Biochemist: The target is the thiamine biosynthesis protein ThiS from Candidatus Hadarchaeia: MADIKVTVKQAGKKNKREIRLDPHTTIADLLRKLGYSRETVVVRRNEKIVAEEERISDGDLIEILTIVTGG

The starting antibody Fv, numbered sequentially along its heavy (HC) and light (LC) chains, is: VH: EVQLVQSGAEVKKPGSSVKVSCKASGGTDREYLISWVRQAPGQGLEWMGVILPNRGMPNYAQKFQGRVTITADESTSTAYMELSSLRSEDTAVYYCARIGLKYESPHAEYWGQGTLVTVSS VL: NFMLTQPHSVSESPGKTVTISCTRSSGSIDYTWVQWYQQRPGSAPTTVIYEDSKRPSGVPDRFSGSIDSSSNSASLTISGLKTEDEADYYCQSNDPNVIILVFGGGTKLTVL

Computed backbone of the complex, before any changes:
Amino acid sequence: MADIKVTVKQAGKKNKREIRLDPHTTIADLLRKLGYSRETVVVRRNEKIVAEEERISDGDLIEILTIVTGG
Amino acid sequence: EVQLVQSGAEVKKPGSSVKVSCKASGGTDREYLISWVRQAPGQGLEWMGVILPNRGMPNYAQKFQGRVTITADESTSTAYMELSSLRSEDTAVYYCARIGLKYESPHAEYWGQGTLVTVSS
Amino acid sequence: NFMLTQPHSVSESPGKTVTISCTRSSGSIDYTWVQWYQQRPGSAPTTVIYEDSKRPSGVPDRFSGSIDSSSNSASLTISGLKTEDEADYYCQSNDPNVIILVFGGGTKLTVL
Repeated sequence: MADIKVTVKQAGKKNKREIRLDPHTTIADLLRKLGYSRETVVVRRNEKIVAEEERISDGDLIEILTIVTGG
Repeated sequence: EVQLVQSGAEVKKPGSSVKVSCKASGGTDREYLISWVRQAPGQGLEWMGVILPNRGMPNYAQKFQGRVTITADESTSTAYMELSSLRSEDTAVYYCARIGLKYESPHAEYWGQGTLVTVSS
Repeated sequence: NFMLTQPHSVSESPGKTVTISCTRSSGSIDYTWVQWYQQRPGSAPTTVIYEDSKRPSGVPDRFSGSIDSSSNSASLTISGLKTEDEADYYCQSNDPNVIILVFGGGTKLTVL
């Protein structure tokens, strides 16, 4: 199956990057891949706050808002 | 349409503690941050800390670490900031501010009216 | 950690244009957004610019924000000055890694 391409950015930063993901990847899987603790962040998908169980789709914009450090 | 209403002014003695409340009403978003910012007389804005009320995740400015406790009661839409070991230099207006999570840059979208805390002997 | 430096005061006549600067001490201003808050005497701050140059609903278009990468600074520009614009103005940016608000020292705008 072809990888999906998503755009990822941190809230508070302007830069974006593209990441290739397995088409079955969830928000939780993405956070793990990127080294985020899911208990320290809030995630938006296409400008809507989403639960970590949500599946990511090709072309999604994923924004990660870090609330605490080292938490 | 979002309103933040803070508890009334307080006069405190050095060494005591103060707890200021900030009740949010209006708006439709369930996730937002409440930040606390103070302003000493004639001075600028000083960030104290923030909380994500629905998850209870506070983060504090280093200057206040160990003296400030920020809490929230999601059932009443109320956040609290408690500052202990008060000194005269803690005399300030204390603001709560709501940070919306729908923006690319988290910022203080709505502000409470402020709570004057006077620390004097 | 970084600081945001603003002039202590600026003044200008009604109908004229004023610019208030906000210089970031470390890290590039291009990587994060800048907000501007207005605080009239005796009142809480209100947002006049967010995300560098955007205005909240109800803020007149004579308020504008801009970024100068070469000087590592942001600017708030107020054209057609009115006496009710007399206030303190604060810039604010975020820590690049976590939601921490950093405020500039504030600028007192006097409208003569």

Structural biologist: All structures and binding outcomes here come from computed models of the complex, not from measurements.

Biochemist: What does LC Asp52Glu, in CDR-L2, do?

Structural biologist: Predicted binding is about the same, so the starting design remains the parent. Both acids form a salt bridge with target Lys14, whose flexible side chain can probably accommodate either length.

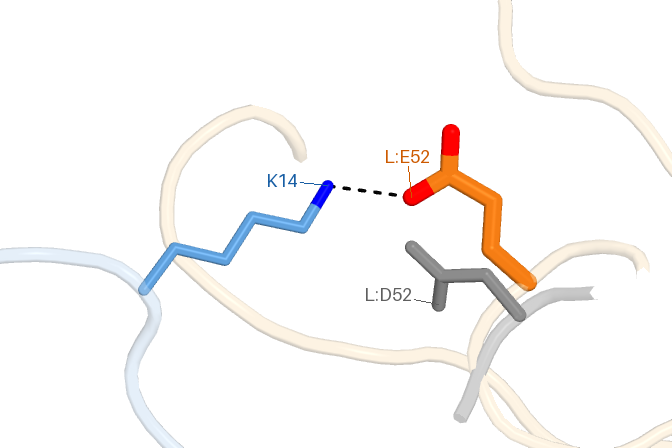
LC Asp52Glu is shown beside target Lys14, with the old side chain gray, the new one orange and the target blue. Only one of the repeated predictions is pictured each time, with dashes for its possible hydrogen bonds; the text follows the consensus of the predictions, so the two can differ.

Biochemist: And LC Tyr31Asp, in CDR-L1?

Structural biologist: It brings a predicted gain and becomes the parent. Either residue makes a backbone-to-backbone hydrogen bond with target Lys14. Elsewhere, the LC Asn97 backbone gains a hydrogen bond to target Thr66, while HC Leu52 and Met57 lose some packing. An acid seems compatible with this lysine-rich target loop, but no new side-chain contact explains the gain.

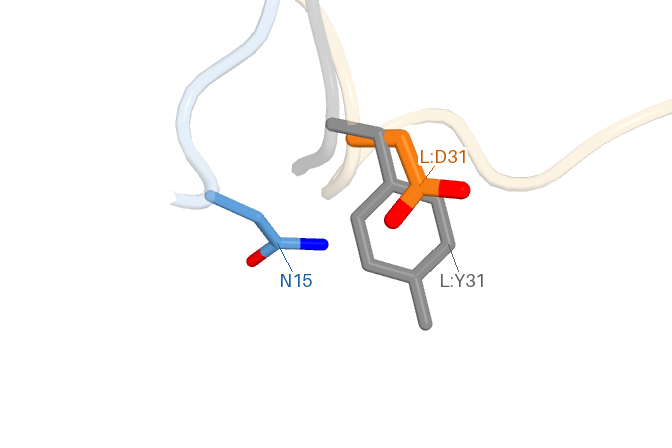
LC Tyr31Asp is shown with target Asn15.

Biochemist: How does HC Lys102Ile fare in CDR-H3?

Structural biologist: This candidate shows a predicted loss and is dropped. Lysine only grazes target Arg44, whereas isoleucine hydrogen-bonds to it through the backbone, as does neighboring HC Tyr103. The added contacts do not explain the loss; a branched hydrophobic residue may simply suit this loop position less well.

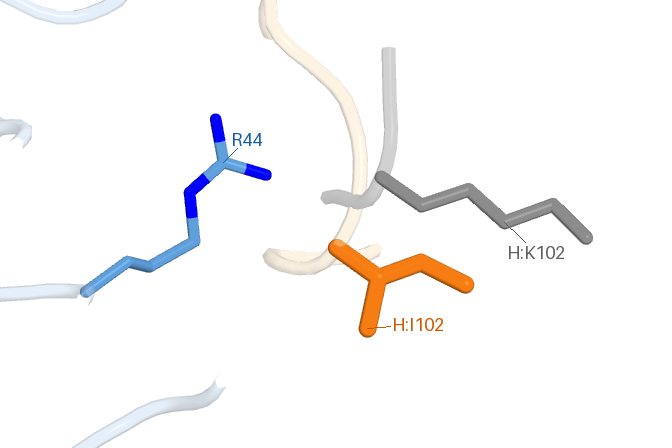
HC Lys102Ile appears beside target Arg44.

Biochemist: What about LC Asp52Glu again, now alongside LC Asp31?

Structural biologist: The prediction is again level, and the parent stays. The salt bridge to target Lys14 persists, and a new hydrogen bond from the LC Asp30 backbone to that lysine brings no evident benefit.

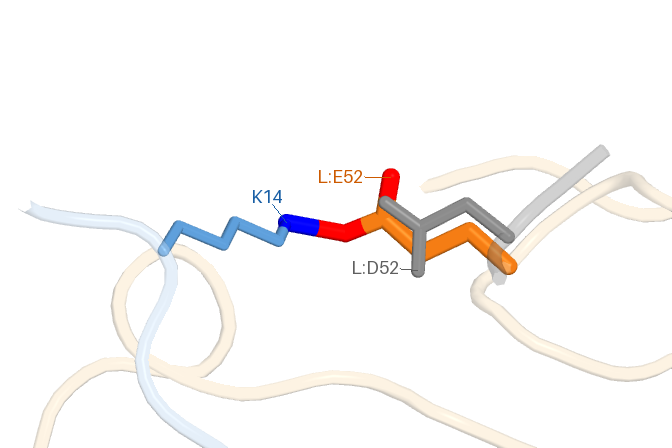
LC Asp52Glu is drawn with target Lys14.

Biochemist: What happens with LC Ile29Ala, in CDR-L1?

Structural biologist: There is no clear predicted change, so isoleucine stays. Both residues lie at the edge of the interface, hardly reaching target Lys14. Contacts shift elsewhere, perhaps offsetting each other: HC Leu101 gains packing against target Ile49, while HC Glu104 loses its salt bridge to target Lys9.

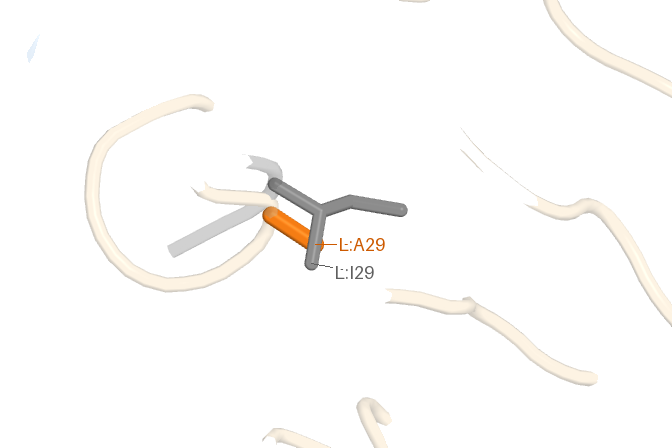
LC Ile29Ala is shown with no target residue near enough to draw.

Biochemist: And LC Thr32Gly, in the same loop?

Structural biologist: That is a predicted loss, and threonine is kept. Glycine preserves this position's backbone hydrogen bond to target Lys14, but the neighboring one from LC Asp31 disappears, as does the bond from LC Asn97 to target Thr66. Glycine's flexibility may loosen a loop that grips through its backbone.

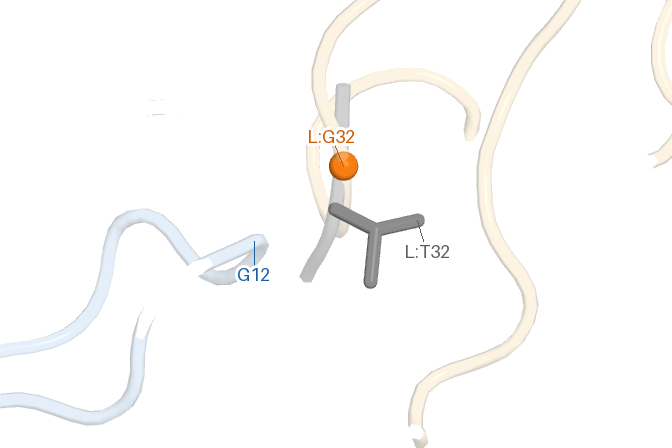
LC Thr32Gly appears with target Gly12.

Biochemist: What does HC Met57Lys do in CDR-H2?

Structural biologist: A predicted loss rules it out. Methionine lies against target Thr40, Val42 and Ile67. Lysine trades that packing for a hydrogen bond to the backbone of target Glu39, and HC Asn59 loses its hold on target Ile67. This largely nonpolar patch probably prefers an uncharged, hydrophobic partner.

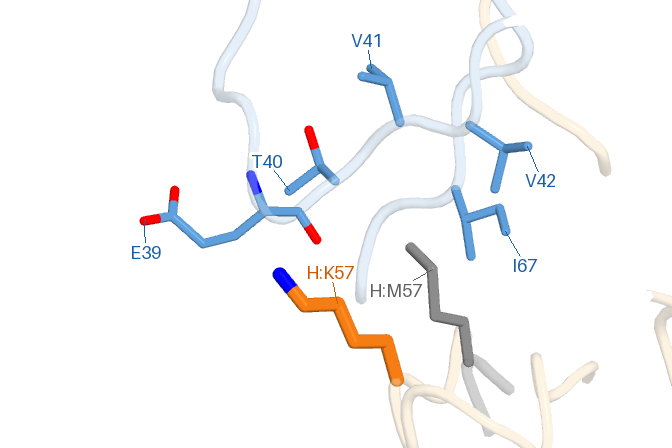
HC Met57Lys is shown among target Glu39, Thr40, Val41, Val42 and Ile67.

Biochemist: How about HC Pro106Leu, in CDR-H3?

Structural biologist: The predicted gain is large, making this the new parent. Both residues rest against target Gly12, where the lack of a side chain allows close approach. The contacts change elsewhere: HC Glu31 gains a salt bridge to target Arg44, and HC Leu52 meets target Ile49 and Ile67, although HC Glu104 loses its backbone bond to target Gly12. Leucine may fill the space better and let the Fv settle differently.

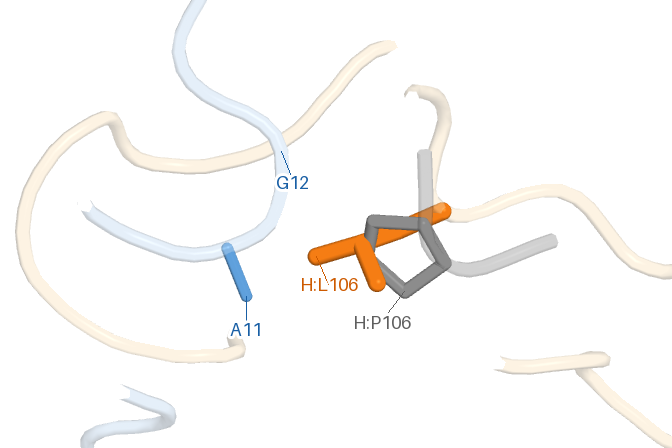
HC Pro106Leu is drawn beside target Ala11 and Gly12.

Biochemist: What does LC Asp31Tyr do on this parent?

Structural biologist: Restoring tyrosine causes a large predicted loss, so aspartate stays. The backbone bond to target Lys14 survives and the ring leans on target Asn15, but LC Thr32 loses contact with target Gly12. Tyrosine may nudge CDR-L1 out of register with the target loop.

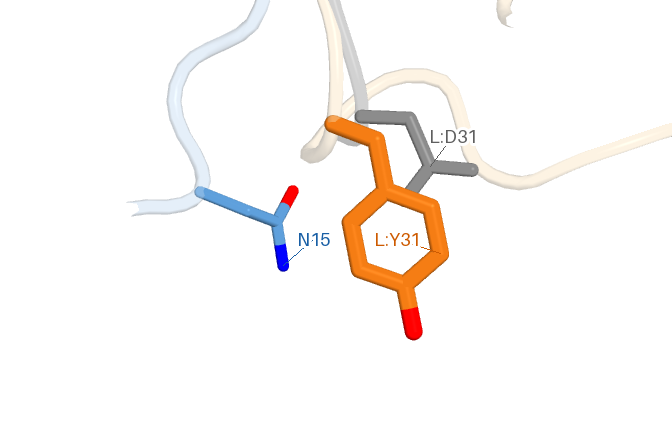
LC Asp31Tyr appears beside target Asn15.

Biochemist: And HC Asn54Leu, in CDR-H2?

Structural biologist: It gives a predicted gain and is carried forward. Both residues merely brush target Ile49, so the contacts offer no clear explanation. A nonpolar side chain may be more comfortable at the rim of that hydrophobic surface.

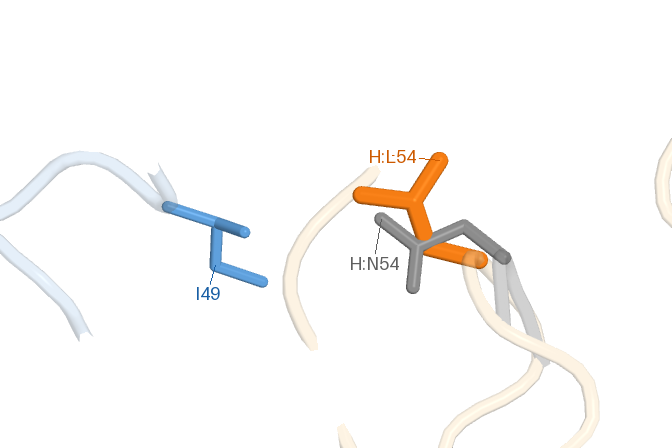
HC Asn54Leu is shown with target Ile49.

Biochemist: What comes of LC Asp95Glu, in CDR-L3?

Structural biologist: The edit is neutral in the prediction and is not kept. Neither acid makes a consistent target contact. Nearby, LC Asn97 exchanges its hydrogen bond to target Thr66 for one to target Lys13.

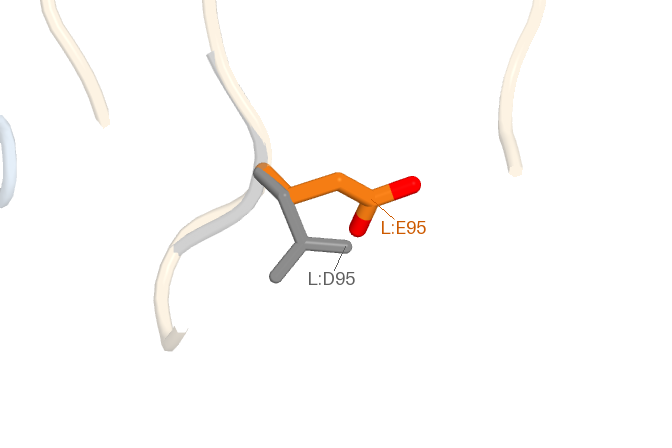
LC Asp95Glu appears with no target residue close enough to draw.

Biochemist: How does LC Asp31Trp compare?

Structural biologist: Its predicted binding roughly matches the parent's, so aspartate remains. Tryptophan keeps the backbone bond to target Lys14. Because it is large and uncharged, neither bulk nor lost charge alone explains tyrosine's poorer showing. Tyrosine's particular placement may matter, though the parents also differ.

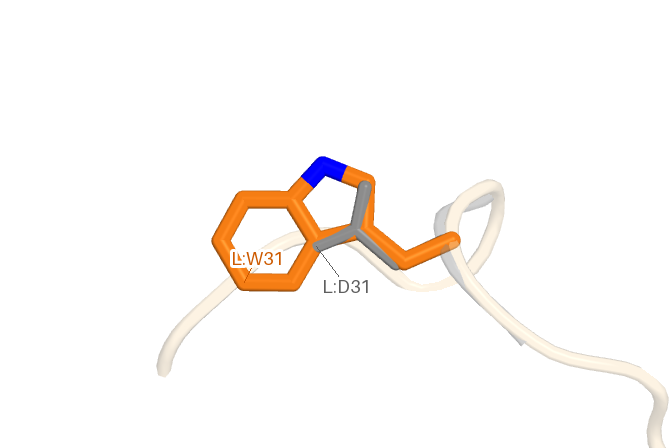
LC Asp31Trp is shown with no target residue within drawing range.

Biochemist: On the other chain, what about HC Glu31His, in CDR-H1?

Structural biologist: The result is a large predicted loss, and the parent stands. Glutamate forms a salt bridge with target Arg44, lies against target Lys48 and Ile49, and hydrogen-bonds to the Ile49 backbone. Histidine retains only the Ile49 packing. Being mostly neutral, it is probably a poor substitute opposite arginine.

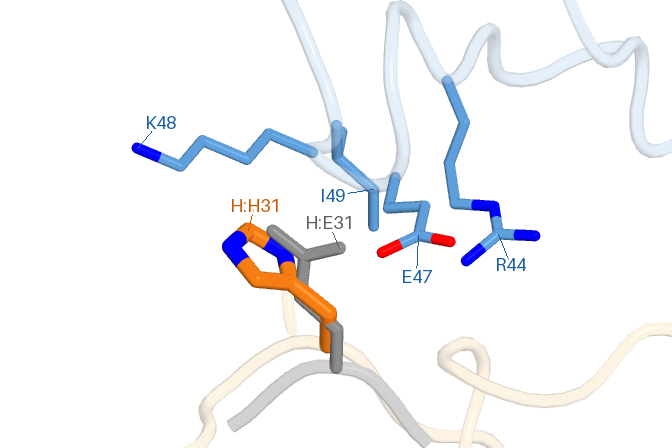
HC Glu31His is drawn with target Arg44, Glu47, Lys48 and Ile49.

Biochemist: And HC Leu101Trp, in CDR-H3?

Structural biologist: This candidate is set aside with a large predicted loss. Tryptophan keeps leucine's backbone bond to target Arg44 and its packing against target Arg44 and Leu65, and also reaches target Val42. However, the salt bridge from HC Glu31 to Arg44 breaks, HC Leu52 leaves target Ile49, and LC Asn94 loses its bond to target Gly12. The bulky ring may wedge the surrounding interface apart.

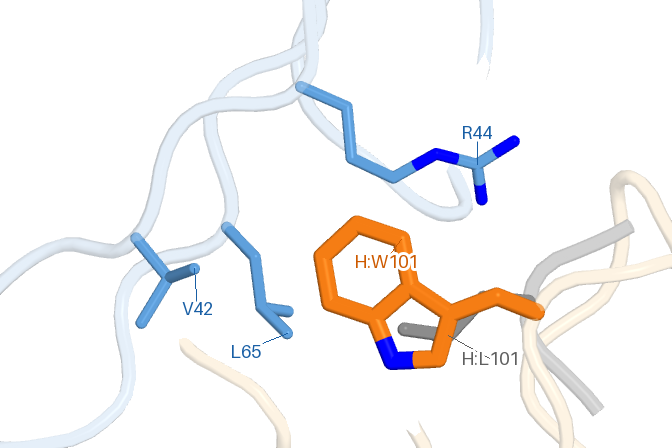
HC Leu101Trp appears among target Val42, Arg44 and Leu65.

Biochemist: What does HC Pro58Thr do in CDR-H2?

Structural biologist: Predicted binding hardly moves, and proline stays. Either residue only skims target Ile67 and Val68, suggesting that this side chain contributes little to the interface.

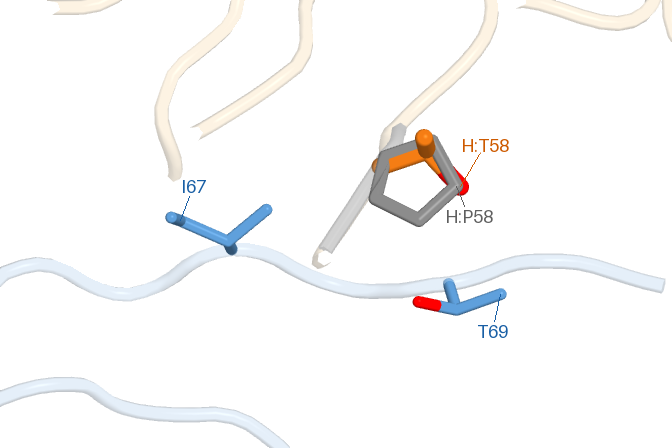
HC Pro58Thr is shown near target Ile67 and Thr69.

Biochemist: How does HC Glu31Tyr fare?

Structural biologist: It suffers a large predicted loss, so glutamate is retained. Tyrosine lies against target Arg44, Ile49 and Leu65, but forms neither the salt bridge nor the hydrogen bond to the Ile49 backbone. Taken with histidine, this suggests that ring packing cannot replace glutamate's polar interactions.

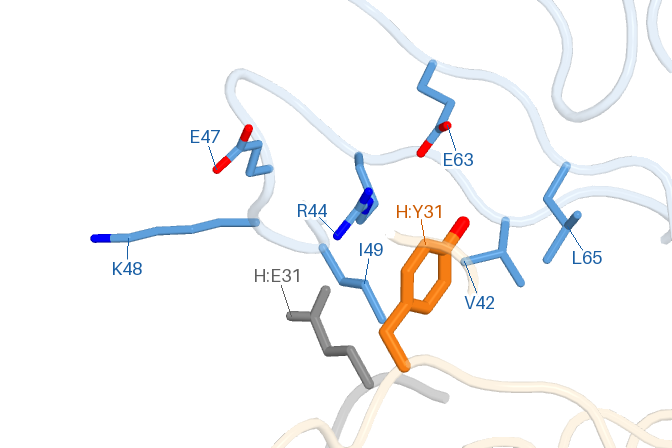
HC Glu31Tyr is drawn with target residues including Arg44, Lys48, Ile49 and Leu65.

Biochemist: What about HC Leu106Thr?

Structural biologist: A predicted loss leaves leucine in place. Threonine scarcely reaches target Ala11 and Gly12, whereas leucine sits against Gly12, and LC Asn97 loses its backbone bond to target Gln10. Since proline also does worse than leucine, a longer nonpolar side chain seems to fit here.

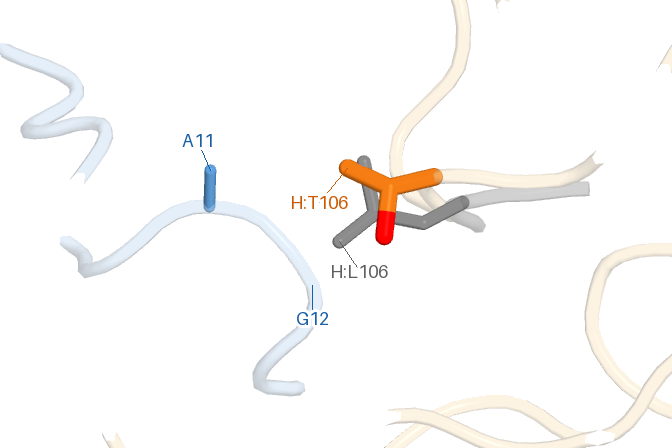
HC Leu106Thr appears beside target Ala11 and Gly12.

Biochemist: And HC Leu101Tyr?

Structural biologist: The predicted loss is large, and the parent is unchanged. Tyrosine reproduces leucine's contacts with target Arg44 and Leu65, yet HC Glu31 again loses its salt bridge, and LC Asn97 its bond to target Gln10. Both aromatic replacements cost that bridge, which suggests crowding around Arg44.

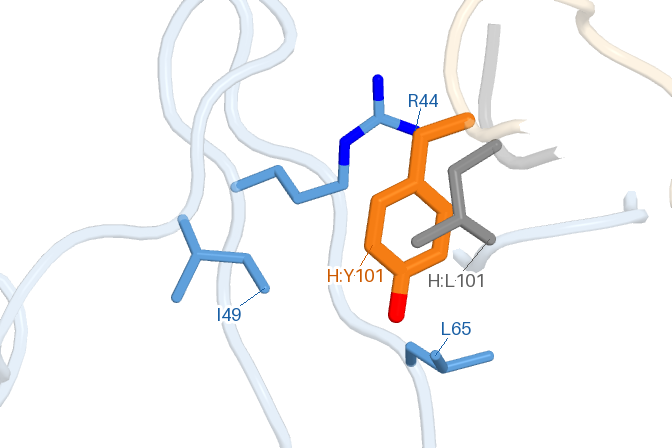
HC Leu101Tyr is shown with target Arg44, Ile49 and Leu65.

Biochemist: Which design is best overall?

Structural biologist: The one combining LC Tyr31Asp, HC Pro106Leu and HC Asn54Leu, which has a confidently modelled interface and a large predicted gain over the start. Its sequence is: VH: EVQLVQSGAEVKKPGSSVKVSCKASGGTDREYLISWVRQAPGQGLEWMGVILPLRGMPNYAQKFQGRVTITADESTSTAYMELSSLRSEDTAVYYCARIGLKYESLHAEYWGQGTLVTVSS VL: NFMLTQPHSVSESPGKTVTISCTRSSGSIDDTWVQWYQQRPGSAPTTVIYEDSKRPSGVPDRFSGSIDSSSNSASLTISGLKTEDEADYYCQSNDPNVIILVFGGGTKLTVL

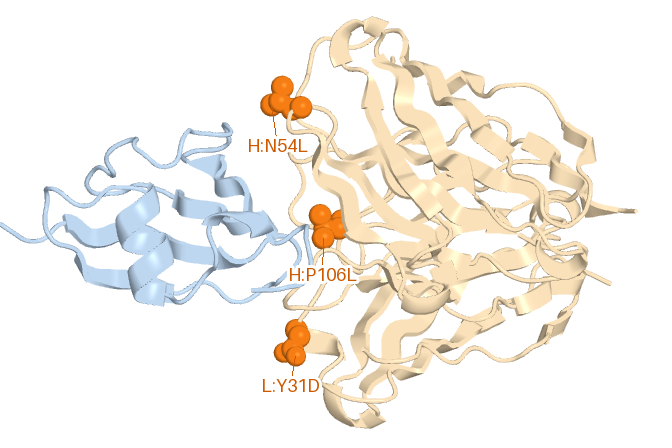
The whole final complex shows the target in pale blue and the binder in pale orange, with side chains that differ from the start as orange spheres.

Biochemist: So what does this target want from a binder?

Structural biologist: Around target Arg44, the predictions favor glutamate at HC 31 for the salt bridge and leucine at HC 101, packing against target Leu65 without disturbing that bridge. They favor nonpolar CDR-H2 side chains over target Val42, Ile49 and Ile67: HC Met57 and the unvaried HC Leu52, with HC Leu54 at the rim.

Along the target loop from Gly12 to Lys14, they favor leucine at HC 106, threonine at LC 32, aspartate or tryptophan at LC 31, and either acid at LC 52. The modelled interface also pairs HC Glu104 with target Lys9 and Lys16, HC Asn59 with target Ile67 and Thr69, and CDR-L3 with target Leu65 and Thr66, though no edit tests those contacts directly.

The predictions argue against rings at HC 31 or HC 101, lysine at HC 57, isoleucine at HC 102, proline or threonine at HC 106, tyrosine at LC 31 and glycine at LC 32. They favor keeping the salt bridge to target Arg44 over adding packing around it.